# Substitutions in a minibinder against the protein annotated as signal recognition particle 4.5S RNA

The target carries the name RNA signal recognition particle 4.5S RNA, although the chain considered here is a protein, possibly one domain of a larger one.

Target sequence: MDKYIDGFLLCVPKANLETYKKMATHAEGIWREHGALDYREGVADDIDGEGFASFSAAAGAREGEVVVFAWILYPSKEARNSINAKVMSDPRLAEMCCEGVFDVKRMCWGGFATLVGN

The binding site combines a helical surface, a loop and the edge of a strand. Facing it is a helical minibinder of 89 residues.

Starting binder sequence: GKKEVEKEFLELYKFALDQSDKGLKKLQKVEKDPEKKKLIKETLELTKELNEIIKAVEEGKIEFDDVNEYLFHNIMYIIYILLMLAPSN

Predicted complex (target, then binder):
Amino acid sequence: MDKYIDGFLLCVPKANLETYKKMATHAEGIWREHGALDYREGVADDIDGEGFASFSAAAGAREGEVVVFAWILYPSKEARNSINAKVMSDPRLAEMCCEGVFDVKRMCWGGFATLVGN
Amino acid sequence: GKKEVEKEFLELYKFALDQSDKGLKKLQKVEKDPEKKKLIKETLELTKELNEIIKAVEEGKIEFDDVNEYLFHNIMYIIYILLMLAPSN
Repeated sequence: MDKYIDGFLLCVPKANLETYKKMATHAEGIWREHGALDYREGVADDIDGEGFASFSAAAGAREGEVVVFAWILYPSKEARNSINAKVMSDPRLAEMCCEGVFDVKRMCWGGFATLVGN
Repeated sequence: GKKEVEKEFLELYKFALDQSDKGLKKLQKVEKDPEKKKLIKETLELTKELNEIIKAVEEGKIEFDDVNEYLFHNIMYIIYILLMLAPSN
């Protein structure tokens, strides 16, 4: 079976980045415990290249925000669905409650079938 | 088999929705900000819609495969909204 990917694109106010990192670190542990193969979150550093479409525009970034690009790798689509269902029912998620850390309504999230990189 | 796996997913979905409903109702009782009150109300309505869909699947009126992606994505959305609205416990 081919591995499977959840991808995320979101905006975090610069003032909230430390809090976001703590939240994301906790989330990483939960996903890995339930069977995720990899968990990565990258903060925008060099995304203003000329001649390409804008990550900032795609994410809907506003003044004072930084773009975060993240992904989770799973053993298969079936595993991704099972792992996410278990994570969404994990009571430790309540430890990630941080009001106003970032705007969830502007977050992109979705699943990607592996095209290359089995 | 397949029906056993579907039943496992539906049980997890129902648990997540039940916990989300309880959390949203607690927030609804104390929230004063009009924008947050509206979001809580809309999210509760979505929770109710998803539970109705799950019931229809259990009654055989809707196929699991036809609605699973919709259920999954919206339950994750509800959980993320609740996490962003709720104070730390």

On the target, the helical surface includes Asn81, Ala85, Met88 and Ser89, the loop runs from Met96 to Phe102, and Val104 and Trp109 lie beyond it. The binder engages mainly through its first and third helices.

All structures and binding effects described here come from computation, and none has been measured in a laboratory. Each step alters the reference, meaning the best design so far, and is compared with it. Target residues are identified as such, and all others belong to the binder.

## Step 1: Isoleucine in place of Phe9, methionine in place of Leu83

Phe9, in the first helix, rests against target Asn81, Ser82 and Ala85. Leu83, in the third, only grazes the target between Leu93 and Cys98.

The variant is a far better predicted binder and becomes the reference. Ile9 keeps the same partners, while Met83 packs against target Met96 and forms a backbone hydrogen bond with target Cys98. Leu12, Met76 and Tyr77 also gain contacts. Closer seating of the third helix may explain the gain, but neither substitution can be credited alone.

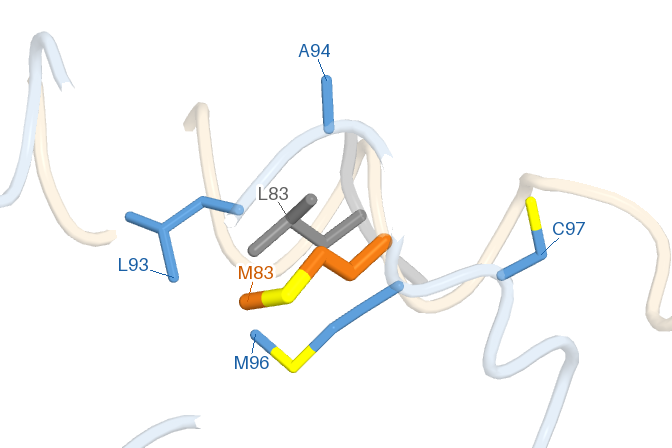
Methionine (orange) in place of Leu83 (gray), with target Leu93, Ala94, Met96 and Cys97 in blue. Each close-up shows one of several predicted models, with close polar atoms joined by dashes; only those that persist from model to model count as bonds in the text.

## Step 2: Phenylalanine in place of Leu12, isoleucine in place of both Tyr80 and Met83

Leu12, in the first helix, touches target Ala85 and Lys86 and hydrogen-bonds through its backbone to target Ser89. In the third helix, Tyr80 spans target Phe102, Val104, Met107 and Trp109, and Met83 holds the target loop.

The result is a far poorer predicted binder, so the reference stands. Phe12 and Ile83 preserve and extend the old contacts, but Ile80 reaches only target Val104, and Tyr77 loses target Lys105. Thinner packing around position 80 is a plausible cause, though it is not isolated.

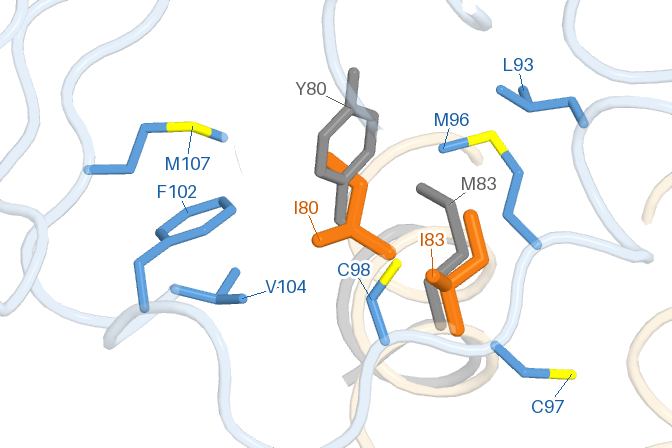
Isoleucine in place of both Met83 and Tyr80, near target Leu93, Met96, Phe102, Val104 and Met107.

## Step 3: Leucine in place of Val5

Val5 sits early in the first helix and just brushes target Ser82.

Leucine makes this a poorer predicted binder and is not kept. It only skims target Glu78 and Ser82, while Tyr77 again loses target Lys105. The local contacts offer no clear explanation.

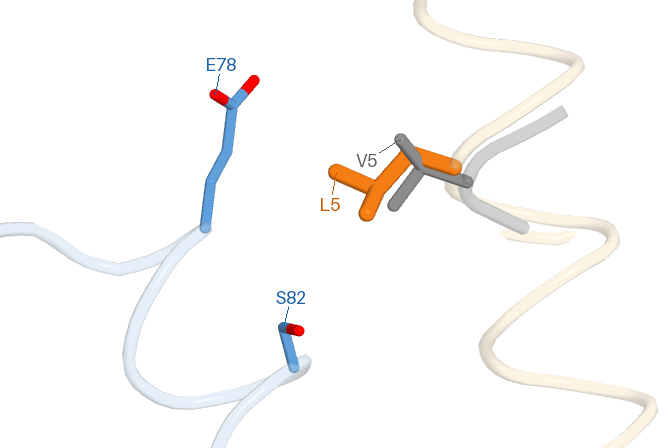
Leucine in place of Val5, beside target Glu78 and Ser82.

## Step 4: Histidine in place of Leu12, aspartate in place of Met76, leucine in place of Met84

Leu12 lies against target Ala85 and Lys86. In the third helix, Met76 touches target Trp31, Met88 and Trp109, and Met84 nestles among target Met23, Cys98, Val101, Phe102 and Val104, its backbone bonded to target Gly100.

This combination is a far poorer predicted binder and is dropped. It cannot be placed reliably on the target, so its contacts are unknown. Burying a charged aspartate among nonpolar groups is probably costly, though the other substitutions may contribute.

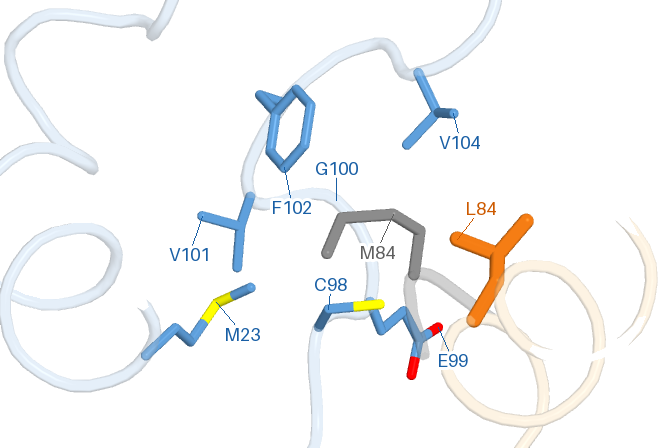
Leucine in place of Met84, with target Met23, Cys98, Val101, Phe102 and Val104.

## Step 5: Lysine in place of Ile9, tyrosine in place of Lys36, valine in place of Ile81

Ile9 contacts target Asn81, Ser82 and Ala85. Lys36, in the second helix, forms a salt bridge with target Glu99, and Ile81, in the third, touches target Val104.

A far poorer predicted binder results, and the reference is retained. No dependable bound structure emerges. Tyrosine cannot form the salt bridge, lysine puts charge at a packing position, and valine shortens a nonpolar side chain. Any of these could be responsible.

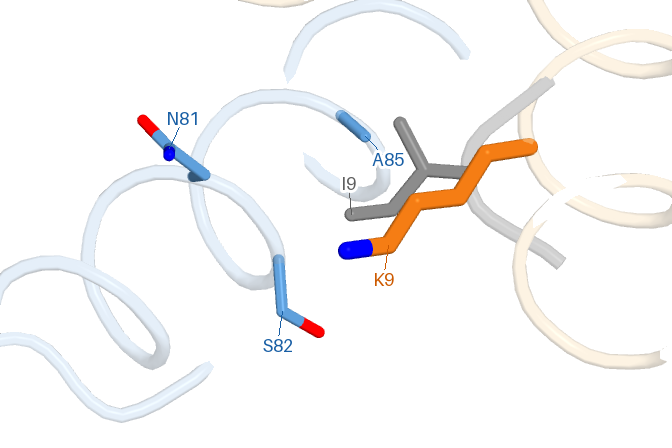
Lysine in place of Ile9, with target Asn81, Ser82 and Ala85.

## Step 6: Glutamine in place of Phe72

Phe72, in the third helix, lies against target Arg80, Asn84, Met88 and Trp109.

With glutamine the design is a better predicted binder, and it becomes the reference. Gln72 hydrogen-bonds to target Asn81 and Asn84 while still touching target Met88. Ala16 gains contact with target Ser89, which loses its bond to the Leu12 backbone. An amide can both donate and accept hydrogen bonds, so it probably suits this polar patch better than a phenyl ring does.

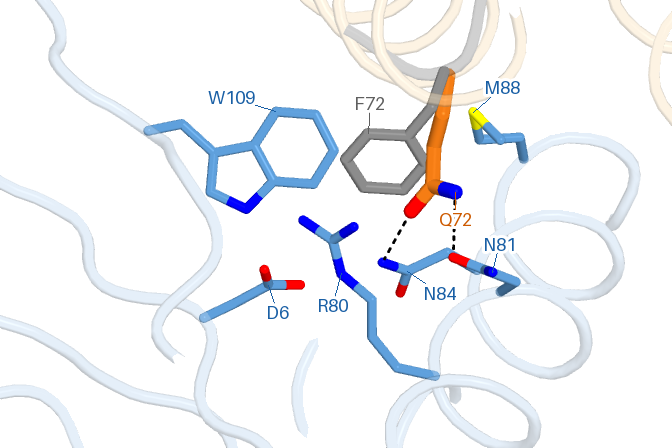
Glutamine in place of Phe72, among target Arg80, Asn81, Asn84, Met88 and Trp109.

## Step 7: Lysine in place of Ile9, tyrosine in place of Phe15, arginine in place of Met84

Along the first helix, Ile9 meets target Asn81, Ser82 and Ala85, and Phe15 meets target Ser89. Met84 occupies the nonpolar pocket around target Met23, Val101 and Phe102.

The variant is set aside as a far poorer predicted binder. Its position on the target is too uncertain to assign contacts. Arginine seems ill suited to the pocket, but Lys9, shared with step 5, is also suspect.

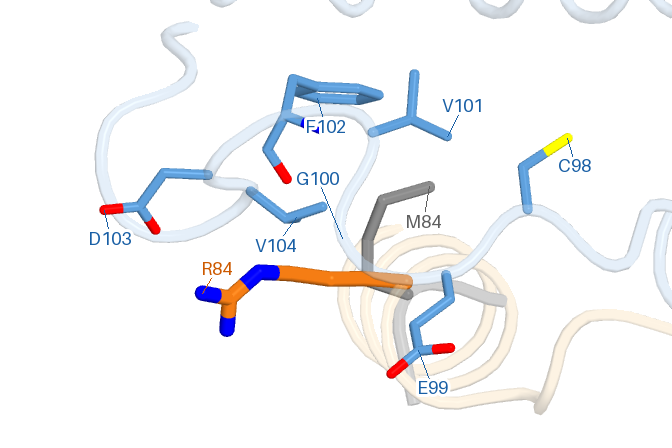
Arginine in place of Met84, with target residues Cys98 through Val104.

## Step 8: Lysine in place of Ala86

Ala86, in the binder's terminal loop, touches target Cys97 and shares a backbone hydrogen bond with target Glu99.

The design is about as good a predicted binder as before, so alanine stays. Lys86 keeps both interactions and adds a hydrogen bond to the backbone of target Ala94. Competition from water may leave that bond with little net value.

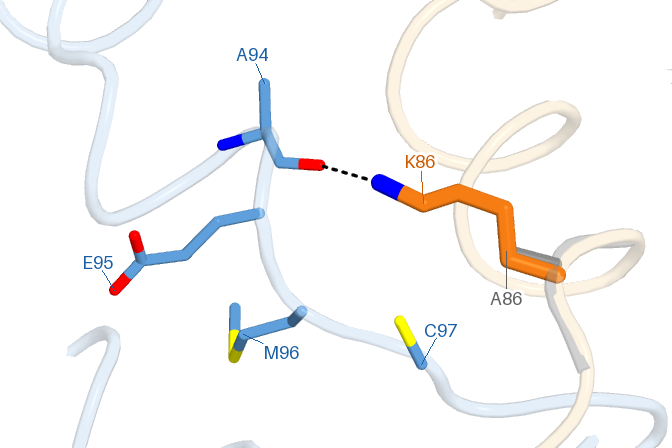
Lysine in place of Ala86, beside target Ala94, Glu95, Met96 and Cys97.

## Step 9: Lysine in place of Phe15, leucine in place of Tyr80, isoleucine in place of Met83

In the current reference, Phe15 touches target Ser89, and Tyr80 touches target Met23, Phe102, Val104 and Met107. Met83 contacts target Met23 and Met96, its backbone bonded to target Cys98.

Together these substitutions give a better predicted binder, and all are carried into the new reference. Lys15 still meets target Ser89, and Leu80 retains target Val104 and Met107. Ile83 keeps the backbone bond and packs against target Ala94, Met96 and Cys98. Gln19 now bonds to the backbone of target Ser89 and touches target Pro91, while Gln72 and Met84 lose some packing.

The credit cannot be divided, but the comparison with step 2 is useful. Both variants contain Ile83 and lack Tyr80, which points to Ile80 or Phe12 as the earlier problem. Leucine generally fits a helix better than isoleucine, and here it preserves the contact with target Met107.

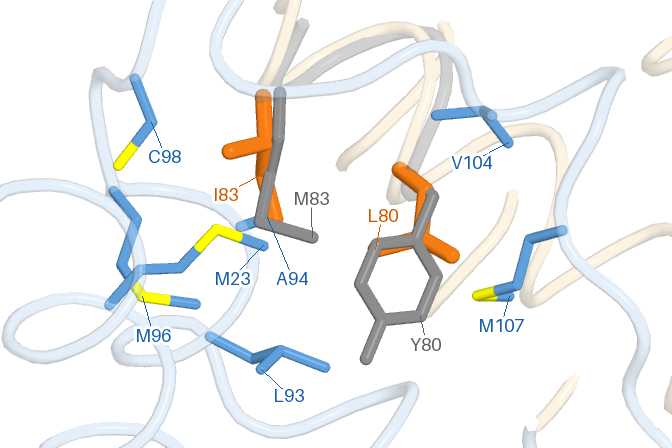
Isoleucine in place of Met83 and leucine in place of Tyr80, with target Met23, Ala94, Met96, Cys98, Val104 and Met107.

## Step 10: Tyrosine in place of His73

His73, in the third helix, leans on target Trp109.

The variant is neither a better nor a poorer predicted binder, and histidine remains. Tyr73 touches target Trp109 and Gly110 and hydrogen-bonds to target Arg80 and the backbone of target Gly111. Met76 gains target Leu93, but Leu80 loses target Met107, so gains and losses may cancel.

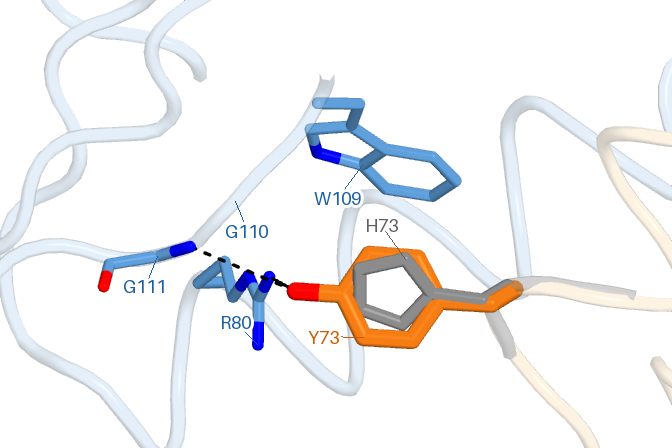
Tyrosine in place of His73, with target Arg80, Trp109, Gly110 and Gly111.

## Step 11: Leucine in place of Val5

Val5 still makes only glancing contact with target Ser82.

This time leucine yields a comparable predicted binder, and the reference is unchanged. Leu5 is equally peripheral, and Ser88 loses its bond to the backbone of target Glu99. The penalty in step 3 therefore seems to depend on the surrounding sequence.

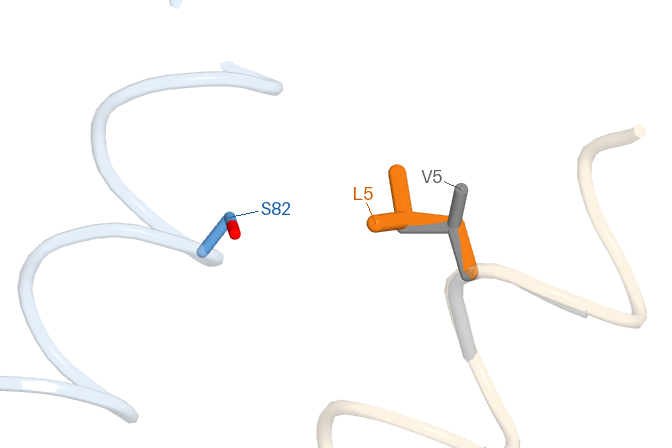
Leucine in place of Val5, near target Ser82.

## Step 12: Asparagine in place of Leu12

Leu12 now lies across target Ala85, Lys86 and Ser89.

As a predicted binder the variant is level with the reference, which is kept. Asn12 retains these partners and hydrogen-bonds to target Ser89, while Ile79 loses target Ala94. The new bond may compensate for the smaller nonpolar surface.

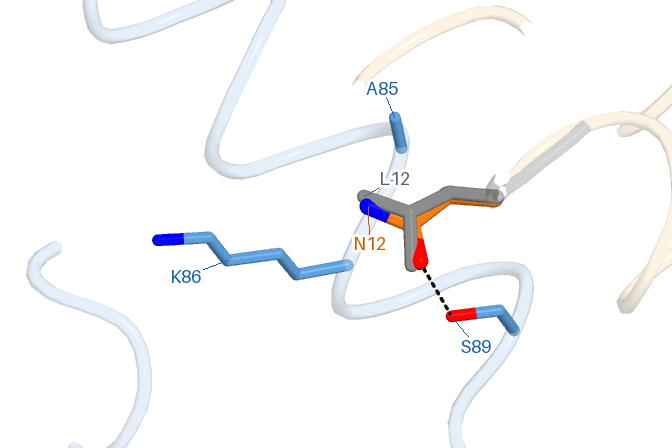
Asparagine in place of Leu12, with target Ala85, Lys86 and Ser89.

## Step 13: Asparagine in place of Leu12, isoleucine in place of Thr47

Leu12 has the partners just described. Thr47, in the second helix, has no lasting contact with the target.

The pair gives a similar predicted binder and is not adopted. The changes of step 12 recur, and Ile47 stays off the interface. Glu8 gains a salt bridge with target Lys86 and Met84 reaches target Val104, without evident benefit.

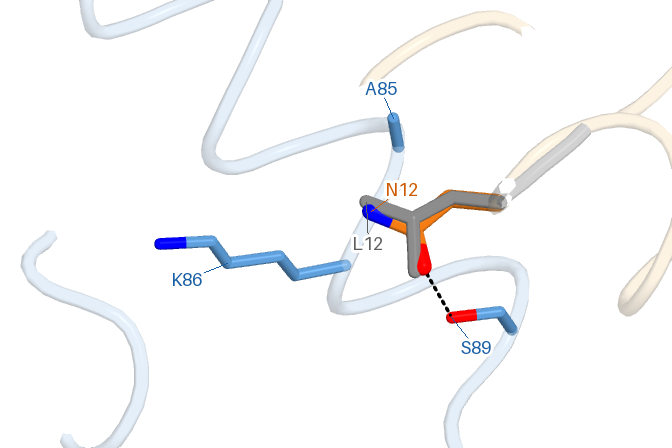
Asparagine in place of Leu12, beside target Ala85, Lys86 and Ser89.

## Step 14: Lysine in place of Ala86

Ala86 continues to touch target Cys97 and to pair with the backbone of target Glu99.

Once more the variant is an equivalent predicted binder, leaving the reference as it is. Lys86 adds hydrogen bonds to the backbones of target Ala94 and Met96, and Gln72, Met76 and Met84 gain packing. The preserved backbone pairing may matter more than the side chain.

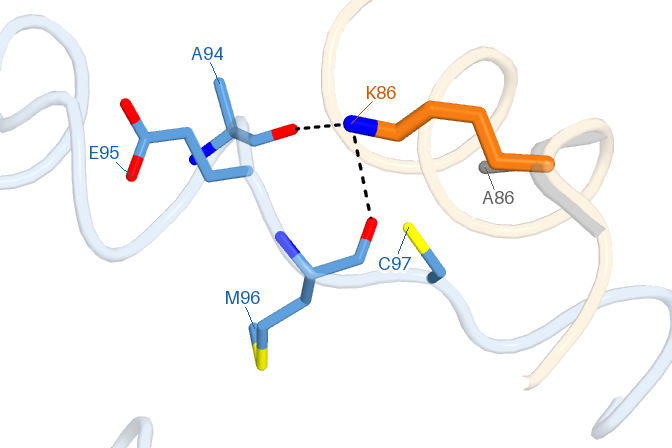
Lysine in place of Ala86, with target residues Ala94 through Cys97.

## Step 15: Aspartate in place of Ala16

Ala16, in the first helix, fits against target Met88 and Ser89.

This single substitution produces a far poorer predicted binder and is rejected. Asp16 hydrogen-bonds to target Ser89 but no longer touches target Met88. Lys15 loses target Ser89, and Gln19 loses target Ser89 and Pro91. Gains elsewhere, including a salt bridge from Glu69 to target Arg80, do not compensate. The larger, charged side chain probably disturbs the close fit of this part of the helix.

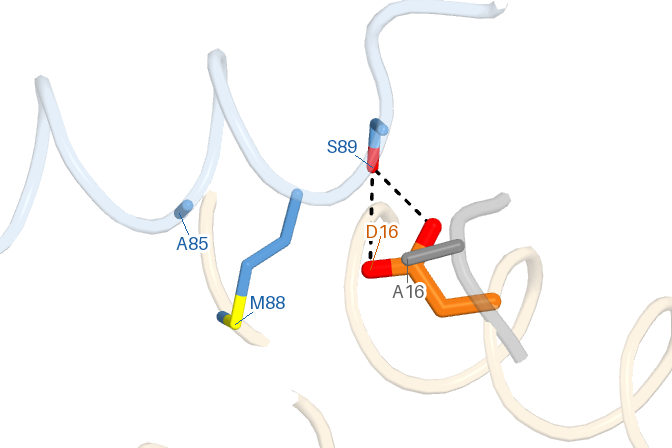
Aspartate in place of Ala16, with target Ala85, Met88 and Ser89.

## Step 16: Arginine in place of Ala86

Ala86 sits against target Cys97, its backbone bonded to target Glu99.

Arginine leaves the design much the same as a predicted binder, and alanine is retained. Arg86 keeps those contacts, bonds to the backbones of target Ala94 and Met96, and touches target Glu95. As with lysine, the cost of ordering a long, flexible side chain may offset the additions.

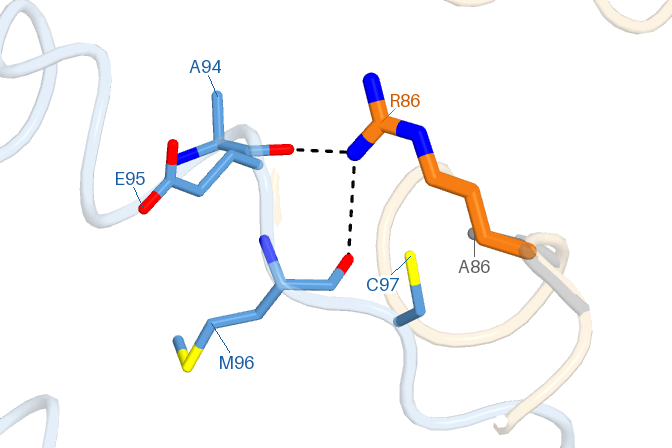
Arginine in place of Ala86, beside target Ala94, Glu95, Met96 and Cys97.

## Step 17: Serine in place of Leu82

Leu82, in the third helix, scarcely reaches target Ala94.

The outcome is a predicted binder on a par with the reference, which stands. Ser82 makes no persistent target contact, Gln19 loses target Pro91, and Ile79 loses target Ala94. The leucine apparently contributes little to the interface.

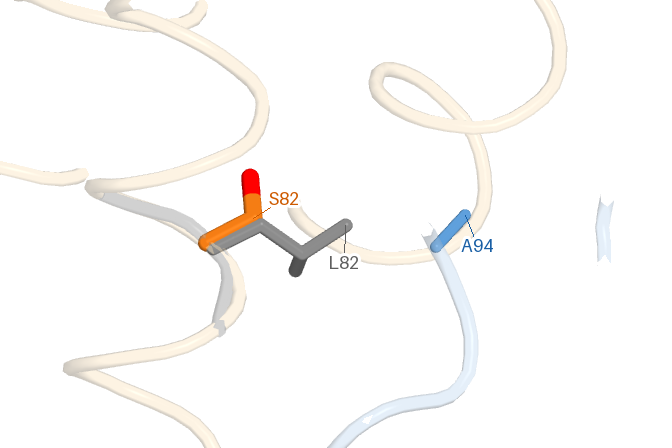
Serine in place of Leu82, near target Ala94.

## The resulting design

The best design overall is the reference from step 9, a far better predicted binder than the start, with a confidently modelled interface. It carries isoleucine in place of Phe9, lysine in place of Phe15, glutamine in place of Phe72, leucine in place of Tyr80 and isoleucine in place of Leu83.

Final binder sequence: GKKEVEKEILELYKKALDQSDKGLKKLQKVEKDPEKKKLIKETLELTKELNEIIKAVEEGKIEFDDVNEYLQHNIMYIILILIMLAPSN

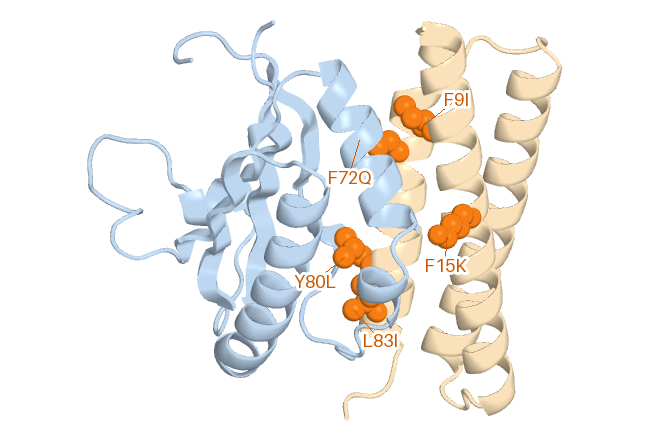
The whole final complex, with the target in pale blue, the binder in pale orange and side chains that differ from the start as orange spheres.

## What this target wants from a binder

The predictions favor a nonpolar face on the third helix. Ile75, Met76 and Ile79 gather around target Met88, Leu80 covers target Val104 and Met107, and Ile83 and Met84 pack into the target loop. Backbone hydrogen bonds from positions 83, 84 and 86 fasten that loop. On the first helix, the favored design has nonpolar Ile9 and small Ala16 against the target's helical surface.

Polar groups are favored where they have matching partners. The clearest case is Gln72 beside target Asn81 and Asn84, and the best design also keeps salt bridges from Lys36 to target Glu99 and from Glu69 to target Lys77. Positions 12, 47, 73, 82 and 86 tolerate some variation, but extra hydrogen bonds from 12, 73 or 86 bring no predicted gain.

The predictions argue directly against aspartate at position 16. Less certainly, because the evidence comes from combined substitutions, they also disfavor isoleucine at 80 and charged side chains at the packing positions 9, 76 and 84.